Designing a minibinder against bis(5'-nucleosyl)-tetraphosphatase

The surface to be covered on asymmetrical bis(5'-nucleosyl)-tetraphosphatase from Cyanophyceae is made of strands, neighboring loops and a short piece of helix. It mixes aromatic and aliphatic side chains with charged ones.

Target sequence: MLTDAAYGVIPILPLPPAQGSHLYLLIQHQKGHWAFPKGHKDEGESDLAAAQRELREETGLTDYQLLTLPGQPGPLTLQEAYTFIDPEGNAVAKTVTYYVALLPPQFPPPELQVQPEEVAAYRWCSYPEALEQISFEESRQLLRRCQAHLEQLWKLEKT

Starting minibinder, 77 residues: GKLKPPENIESLMKYFELILKNPRSRERTIYLLKKKFSKEFGVKEEDIDPEELIEFYKNNPDELFKFAKELVDFQQR

In silico complex, binder last:
């Protein structure tokens, strides 16, 4: 089975208490579908370097901290995996590894400088809005897992 | 990677049948087909039934062939 791997970032904007909990950044690709920013590695890149470069190129975001979980040695990653069929009939195992970025709290949300050749639009979404906006189920399930980690982390911080 | 599209209608339709059997590929294919059908024929995407859409392109392979490269590229997104 052939393989293919991409790397991305789930950007999260915490809000001041009066403004809500947090927002997710979704981008609309020029092909019309909504997802988190991602892309392939360049030659010699680490997984993290590729994810951060794709985020910077597509959205201009550079000021954030990577989410970690207590007791874990490195940044949280979330992975979606699926197969697709290439034109020669080969099954290709595709993975996308996402890091989670916490931006500095801000209201209103920052205006972004998106890459116009790749990104048609962007939207800062609440969790329910992001569930509705994401175009494909695998990415929606990834979002649910991300949200569950956030809720667990925030529950632990209150105790 | 850069994938080459099917070179003719026969190869395209064999490929189309294969991607429709894979649930992930089917979902992405329907998404793209709705966009293309809506643009070409002026029908709102929410009014398009996926099974009727698939049958349309099975019966009109020349219409599918117009965006064969995009069909292939979209599978890996």
């Amino acid at each position: 089975m052939l393989t293919d791997a991409a790397y991305g970032v789930i950007p999260i904007l915490p809000l001041p208490p009066a403004q809500g909990s947090h927002l997710y950044l979704l981008i609309q690709h020029q092909k019309g579908h909504w997802a988190f920013p991602k892309g392939h590695k360049d030659e010699g890149e680490s997984d993290l370097a590729a994810a951060q470069r794709e985020l910077r190129e597509e959205t201009g975001l550079t000021d954030y901290q990577l989410l970690t979980l207590p007791g874990q040695p490195g940044p949280l990653t979330l992975q979606e995996a699926y197969t697709f069929i290439d034109p020669e009939g080969n099954a290709v195992a595709k993975t996308v590894t996402y890091y989670v970025a916490l931006l500095p709290p801000q209201f209103p949300p920052p205006e972004l400088q998106v890459q116009p050749e790749e990104v048609a639009a962007y939207r800062w979404c609440s969790y329910p809005e992001a569930l509705e906006q994401i175009s494909f189920e695998e990415s929606r399930q990834l979002l649910r897992r991300c949200q569950a980690h956030l809720e667990q982390l925030w529950k632990l911080e209150k105790t | 990677g850069k994938l080459k599209p099917p070179e003719n209608i026969e190869s395209l339709m064999k490929y189309f049948e294969l991607i429709l059997k894979n649930p992930r590929s089917r979902e992405r294919t329907i998404y793209l087909l709705k966009k293309k059908f809506s643009k070409e024929f002026g029908v709102k995407e929410e009014d398009i039934d996926p099974e009727e859409l698939i049958e349309f392109y099975k019966n009109n392979p020349d219409e599918l062939f117009k965006f064969a490269k995009e069909l292939v590229d979209f599978q890996q997104r």

All structures and binding effects described here are computed predictions, not laboratory measurements. Each trial mutates the binder and is compared with the current lead, the best design so far, which at first is the starting sequence.

Problem 1. The starting binder has no reliable placement on the target, so its contacts are unknown. Would Y15W/R77V tighten or loosen the predicted grip?

Solution. Loosen it. The variant cannot be placed reliably either, so contacts offer no explanation.

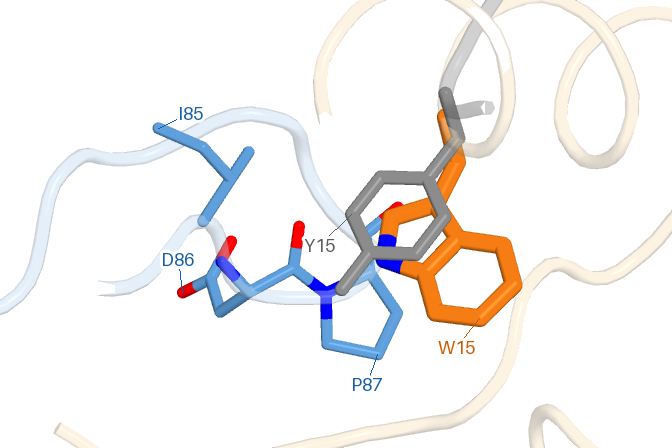
Y15W beside target I85, D86 and P87, with the old side chain in gray, the new one in orange and target residues in blue. These views use one predicted model apiece and draw its polar contacts as dashes; only those that persist from model to model count as bonds in the text.

Problem 2. Binder L3, in a loop, and Y31, in helix 2, have no known partners. What's the binding verdict on L3Y/Y31R?

Solution. Unfavorable: weaker predicted binding. The binder's position remains too uncertain to suggest why.

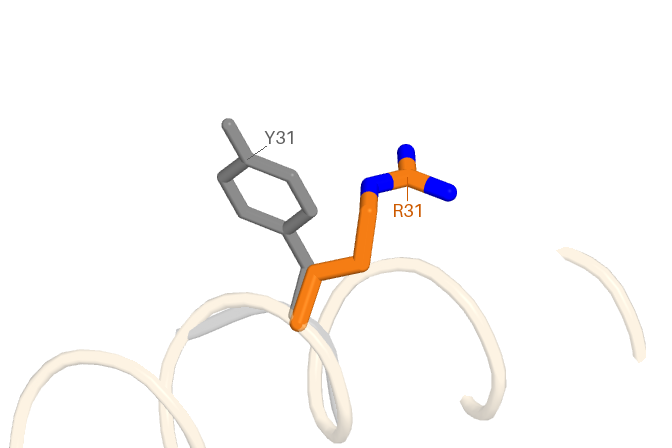
Y31R, with the old binder superimposed on the variant and no target residue near enough to draw.

Problem 3. Binder E27, in helix 2, and Q75, in helix 5, also lack assignable contacts. Tighter or looser binding after E27K/Q75M?

Solution. Looser, by prediction. Again there is no trustworthy arrangement to interpret, and the start remains the current lead.

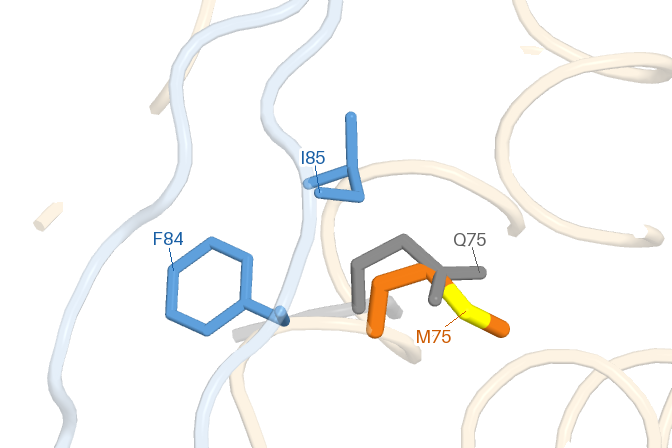
Q75M with target F84 and I85.

Problem 4. Judge L3Y/Y31F, at those same loop and helix 2 positions whose original contacts are unknown: does predicted binding drop?

Solution. No, it climbs sharply, and this becomes the current lead. The binder now has a defined position, with its Y3 against target F84, D86 and P87, and its F31 against target G32, H33 and F136. Trial 2 also contains L3Y, so phenylalanine clearly outdoes arginine at position 31, probably because a nonpolar ring suits this aromatic patch. The gain over the start still belongs to the pair.

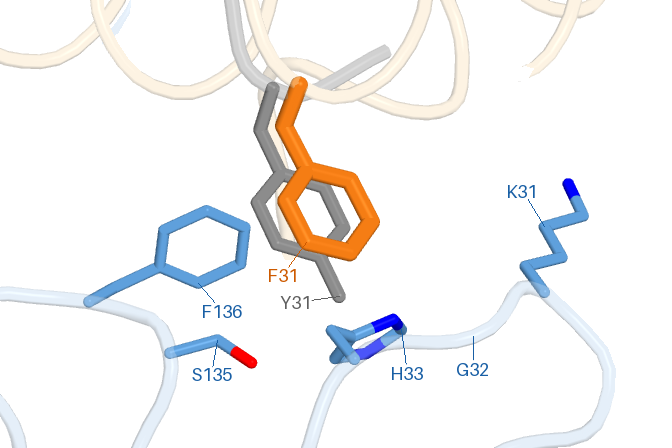
Y31F with target K31, G32, H33, S135 and F136.

Problem 5. Binder F74, in helix 5, rests on target K31, H33 and F136. The binder's terminal R77 touches target H33 and lies near the likewise positive K31. What's the likely effect of F74S/R77S?

Solution. Likely a large loss in binding. The variant no longer docks convincingly. Small, polar serines may leave too little surface for packing, though this trial cannot divide the blame.

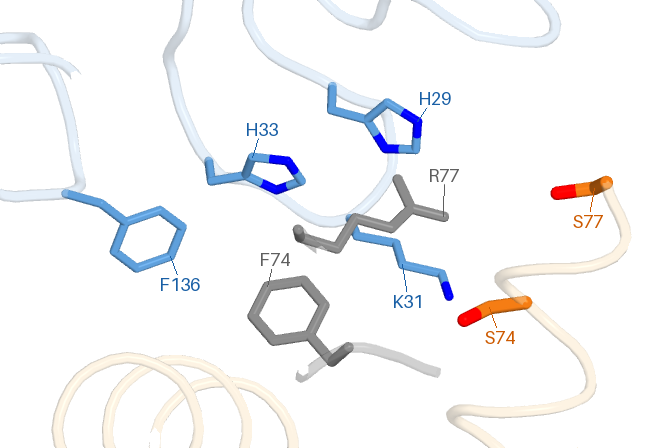
F74S/R77S overlaid on the earlier design's pose, with target H29, K31, H33 and F136.

Problem 6. Binder R77 still sits against target H33, near K31. Would R77V alone tighten or loosen the modelled grip?

Solution. Tighten it greatly, and R77V joins the current lead. Binder V77 nestles against target H33 and F136. Removing a positive charge beside target K31 plausibly relieves repulsion, and the nonpolar contact may help.

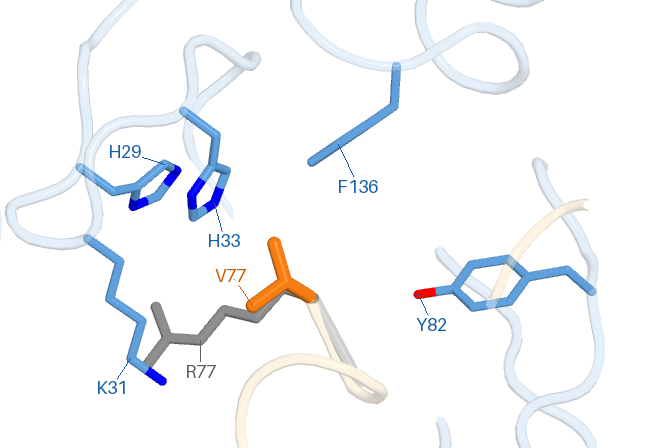
R77V with target H29, K31, H33, Y82 and F136.

Problem 7. Binder R24, in helix 2, touches target Y82 and forms a salt bridge with E138. Binder F74 meets target K31, H33 and F136. What's the binding verdict on R24A/F74I?

Solution. Favorable: stronger predicted binding, and both mutations are carried forward. Binder A24 keeps only target Y82, and binder I74 only target K31. Elsewhere, binder S25 gains a hydrogen bond to the backbone of target I85, and binder R28 settles against target Y82. Smaller side chains may let the binder seat better, but neither mutation can be credited alone.

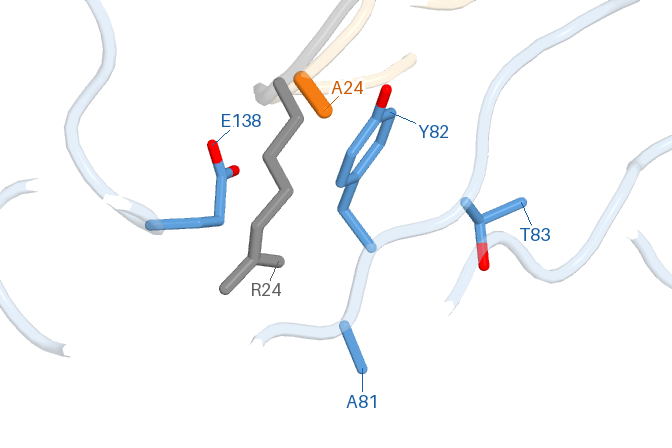
R24A with target A81, Y82, T83 and E138.

Problem 8. Binder V72, in helix 5, touches target P87. Binder V77 contacts target H33 and F136 and has a backbone hydrogen bond to Y82. Tighter or looser after V72I/V77S?

Solution. Neither, really, in the prediction. Binder I72 still meets target P87, while binder S77 gives up only target F136. Binder Q75 adds a backbone hydrogen bond to target Y82. Tolerance of serine suggests that losing arginine matters more in trial 6 than gaining valine.

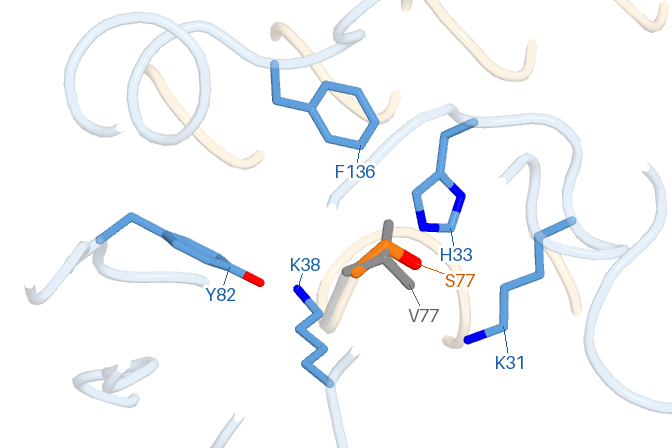
V77S with target K31, H33, K38, Y82 and F136.

Problem 9. Binder Y3 lies against target F84, D86 and P87, and binder I19, in helix 1, against target I85. Judge Y3R/I19V: does predicted binding drop?

Solution. No, it holds steady. Binder R3 retains target D86 and P87, while binder V19 only grazes target I85. Neither the ring nor the extra methyl group appears essential here.

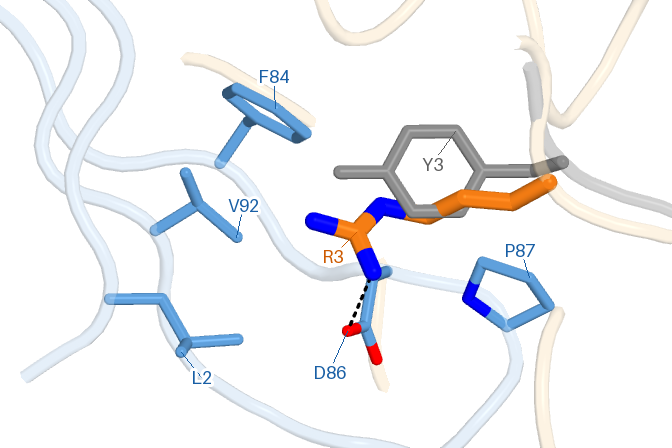
Y3R with target L2, F84, D86, P87 and V92.

Problem 10. In helix 2, binder S25 hydrogen-bonds to the backbone of target I85. Binder E27 touches target F136, bonds to the E137 backbone and sits near the negative E138. What's the likely effect of S25N/E27D?

Solution. Likely a loss in binding. Binder N25 bonds to the target backbone at T83 and I85 and touches F84, but binder D27 scarcely reaches target S135, F136 and E137. Among other shifts, binder L18 replaces I19 and N22 against target I85. Aspartate's shorter reach may outweigh the added bonds, although asparagine could share the blame.

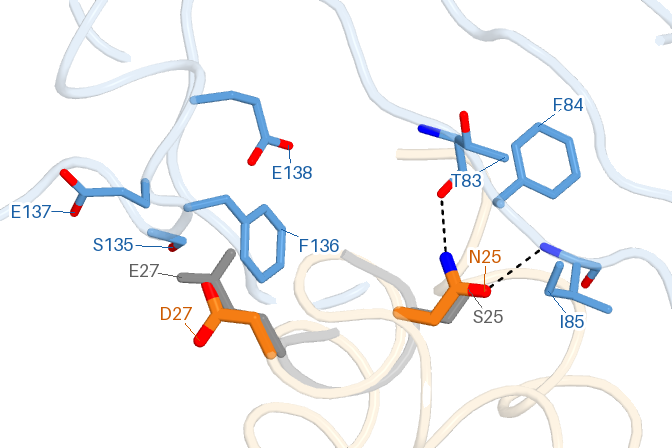
S25N/E27D with target T83 to I85 and S135 to E138.

Problem 11. Binder K4, in a loop, brushes target P87. Binder R28, in helix 2, lies on target Y82 and F136 and forms a salt bridge with E138. Would K4Y/R28K tighten or loosen the predicted grip?

Solution. Loosen it greatly. Binder Y4 remains marginal. Binder K28 keeps both aromatic neighbors and hydrogen-bonds to target Y82, but the salt bridge disappears. Positive charge alone may be insufficient without arginine's reach and forked tip, though K4Y is not ruled out.

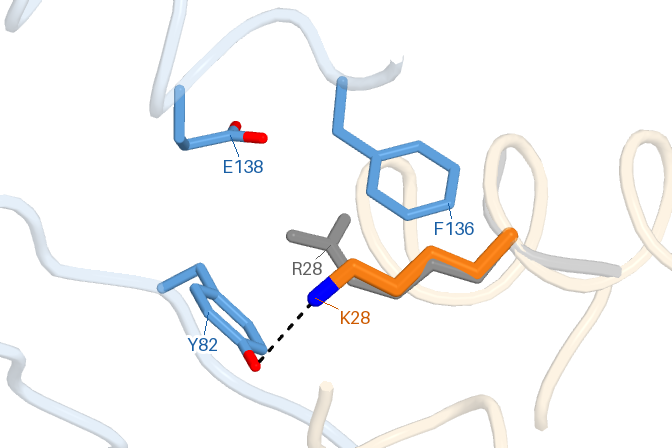
R28K with target Y82, F136 and E138.

Problem 12. Binder Y3 still covers target F84, D86 and P87, and binder I19 meets target I85. What's the binding verdict on Y3E/I19V?

Solution. Indifferent: no real change is predicted. Binder E3 touches just target P87, and binder V19 keeps target I85. With either charge tolerated, position 3 looks peripheral.

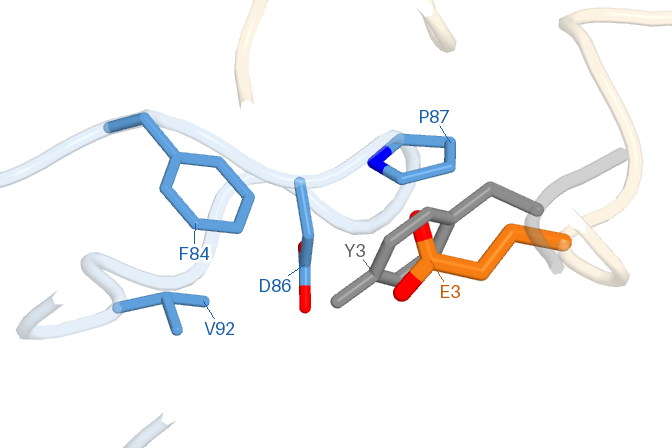
Y3E with target F84, D86, P87 and V92.

Problem 13. Binder I74 leans on target K31. Tighter or looser binding after I74L?

Solution. Neither, as modelled. Leucine makes the same contact, although binder V77 slips away from target F136. These equally sized nonpolar side chains seem interchangeable here.

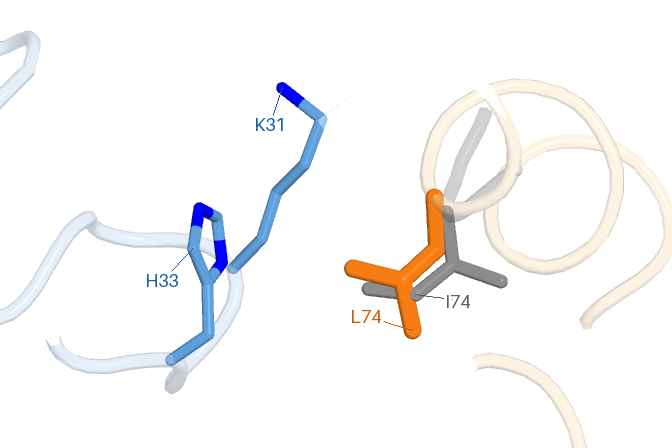
I74L with target K31 and H33.

Problem 14. Binder E27 contacts target F136 and the E137 backbone, near E138. Binder V77 contacts target H33, F136 and Y82. Judge E27M/V77L: does computed binding drop?

Solution. No, it holds steady. Binder M27 lies along target F136 and E137, while binder L77 exchanges target F136 for K31. Methionine forfeits glutamate's hydrogen bond but also removes a like charge near target E138, so the effects may cancel.

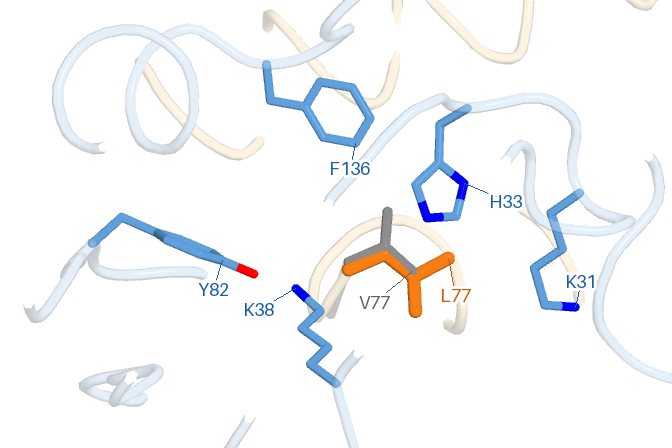
V77L with target K31, H33, K38, Y82 and F136.

Problem 15. Binder R28 pairs with target E138 and touches Y82 and F136. Binder Q76, in helix 5, touches target F84 and bonds through its own backbone to target Y82 and K94. What's the likely effect of R28W/Q76F?

Solution. Likely a large loss in binding. Binder W28 meets target Y82, F84 and F136, and binder F76 meets target F84, D86 and P87. The salt bridge is gone, however, the backbone bonds of the binder's tail rearrange, and binder Y3, Y15 and Q75 lose packing. The bulky rings may disrupt more than they contribute.

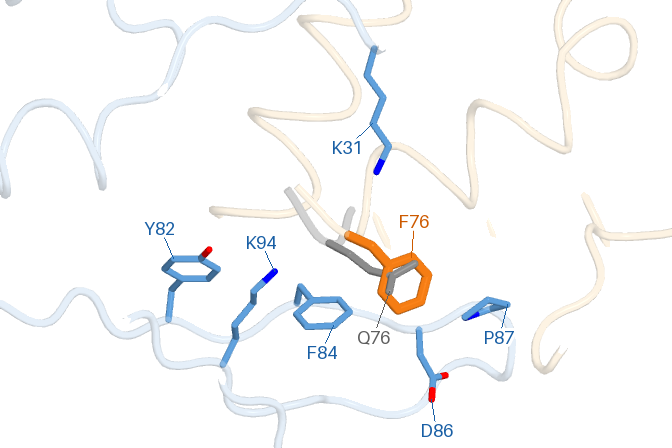
Q76F with target K31, Y82, F84, D86, P87 and K94.

Problem 16. Binder L18, in helix 1, skims target I85 and G89. Binder E27 rests on target F136 and bonds to the E137 backbone. Would L18I/E27G tighten or loosen the expected grip?

Solution. Loosen it. Binder I18 now presses on target I85, but binder G27 hardly meets target F136. Binder S25 loses its hydrogen bond, while binder N22 gains one to the backbone of target T83. Glycine offers no side chain and tends to destabilize helices, which may explain the pair's result.

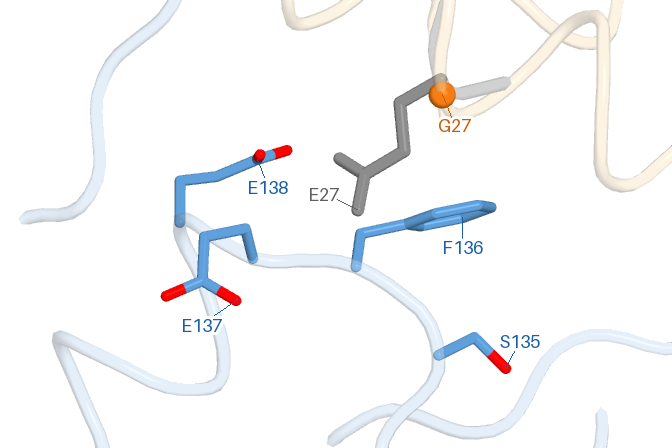
E27G with target S135, F136, E137 and E138.

Problem 17. Binder V77 touches target H33 and F136, with a backbone bond to Y82. What's the binding verdict on V77M?

Solution. Indifferent: predicted binding hardly moves. Binder M77 meets target K31 and H33 and adds a backbone hydrogen bond to K38. Binder N22 and Q75 gain hydrogen bonds too, without evident benefit. Position 77 appears to accept varied uncharged residues.

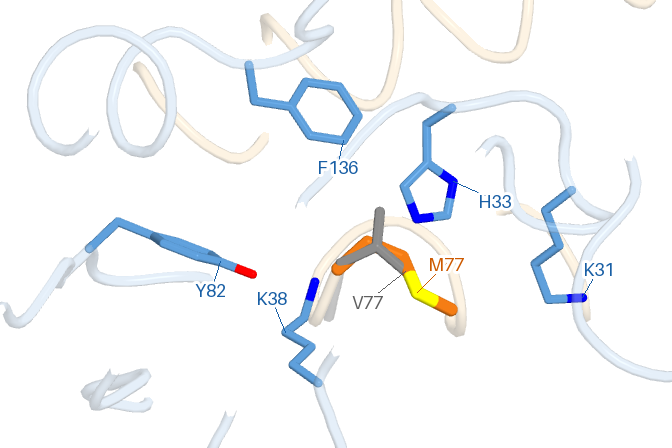
V77M with target K31, H33, K38, Y82 and F136.

Problem 18. Binder P5, in a loop, has no lasting target contact. Binder Y15, in helix 1, covers target I85, D86 and P87 and hydrogen-bonds to the I85 backbone. Tighter or looser after P5V/Y15W?

Solution. Neither, by prediction. Binder V5 stays uninvolved, while binder W15 bonds to the target backbone at I85 and D86 and rests on D86 and P87. Tryptophan, also an aromatic hydrogen-bond donor, seems able to do tyrosine's job.

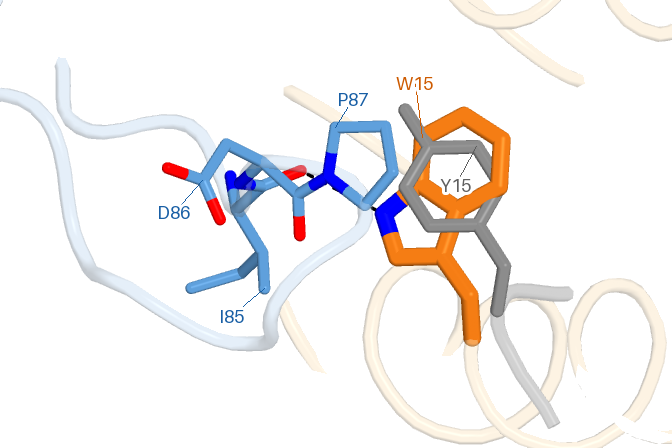
Y15W with target I85, D86 and P87.

Problem 19. Binder S25 hydrogen-bonds to the backbone of target I85. Judge S25D: does predicted binding drop?

Solution. Yes, it drops steeply, and the binder can no longer be placed with confidence. Unlike serine or asparagine, charged aspartate has no side-chain hydrogen to donate, and burying its charge against the target backbone is probably costly.

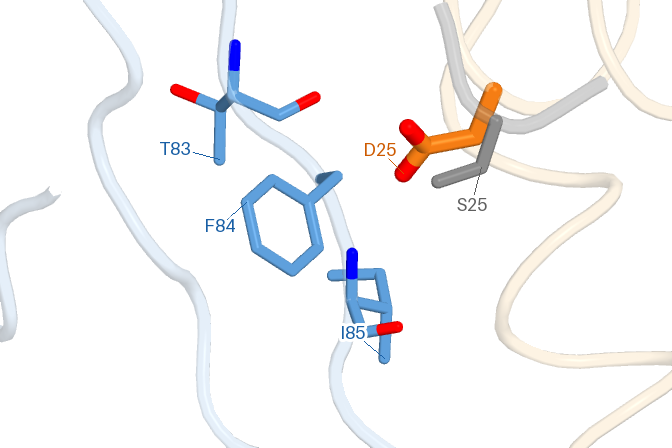
S25D overlaid on the earlier design's pose, with target T83, F84 and I85.

The best design overall comes from trial 7. It carries L3Y/R24A/Y31F/F74I/R77V, has a confidently modelled interface and is predicted to bind far better than the start.

Final sequence: GKYKPPENIESLMKYFELILKNPASRERTIFLLKKKFSKEFGVKEEDIDPEELIEFYKNNPDELFKFAKELVDIQQV

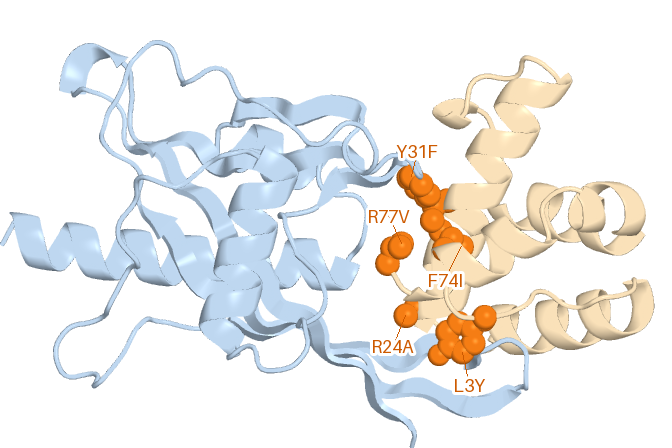
The final complex, with the target in pale blue, the binder in pale orange and side chains that differ from the start as orange spheres.

The predictions favor a binder anchored by helix 2. Position 25 suits a small, neutral hydrogen-bond donor facing the backbone of target I85. Position 27 suits a side chain long enough to reach target F136, such as glutamate or methionine. Arginine at 28 combines contact with target Y82 and F136 with a salt bridge to E138, and phenylalanine at 31 covers target G32, H33 and F136. The preferences at 27 and 28 are inferred from paired mutations.

Around that core, the favored designs place an aromatic donor at binder position 15 beside target I85 to P87, and keep the backbone of binder Q76 bonded to target Y82 and K94. They combine alanine at 24 with isoleucine or leucine at 74, and end in an uncharged residue at 77. Binder positions 3, 5, 19 and 72 tolerate the substitutions tried.

The predictions argue against aspartate at binder position 25 and arginine at 31 or 77. Less certainly, they also disfavor shortening residue 27, replacing R28, putting serine at 74 or introducing bulky rings at 28 and 76 together.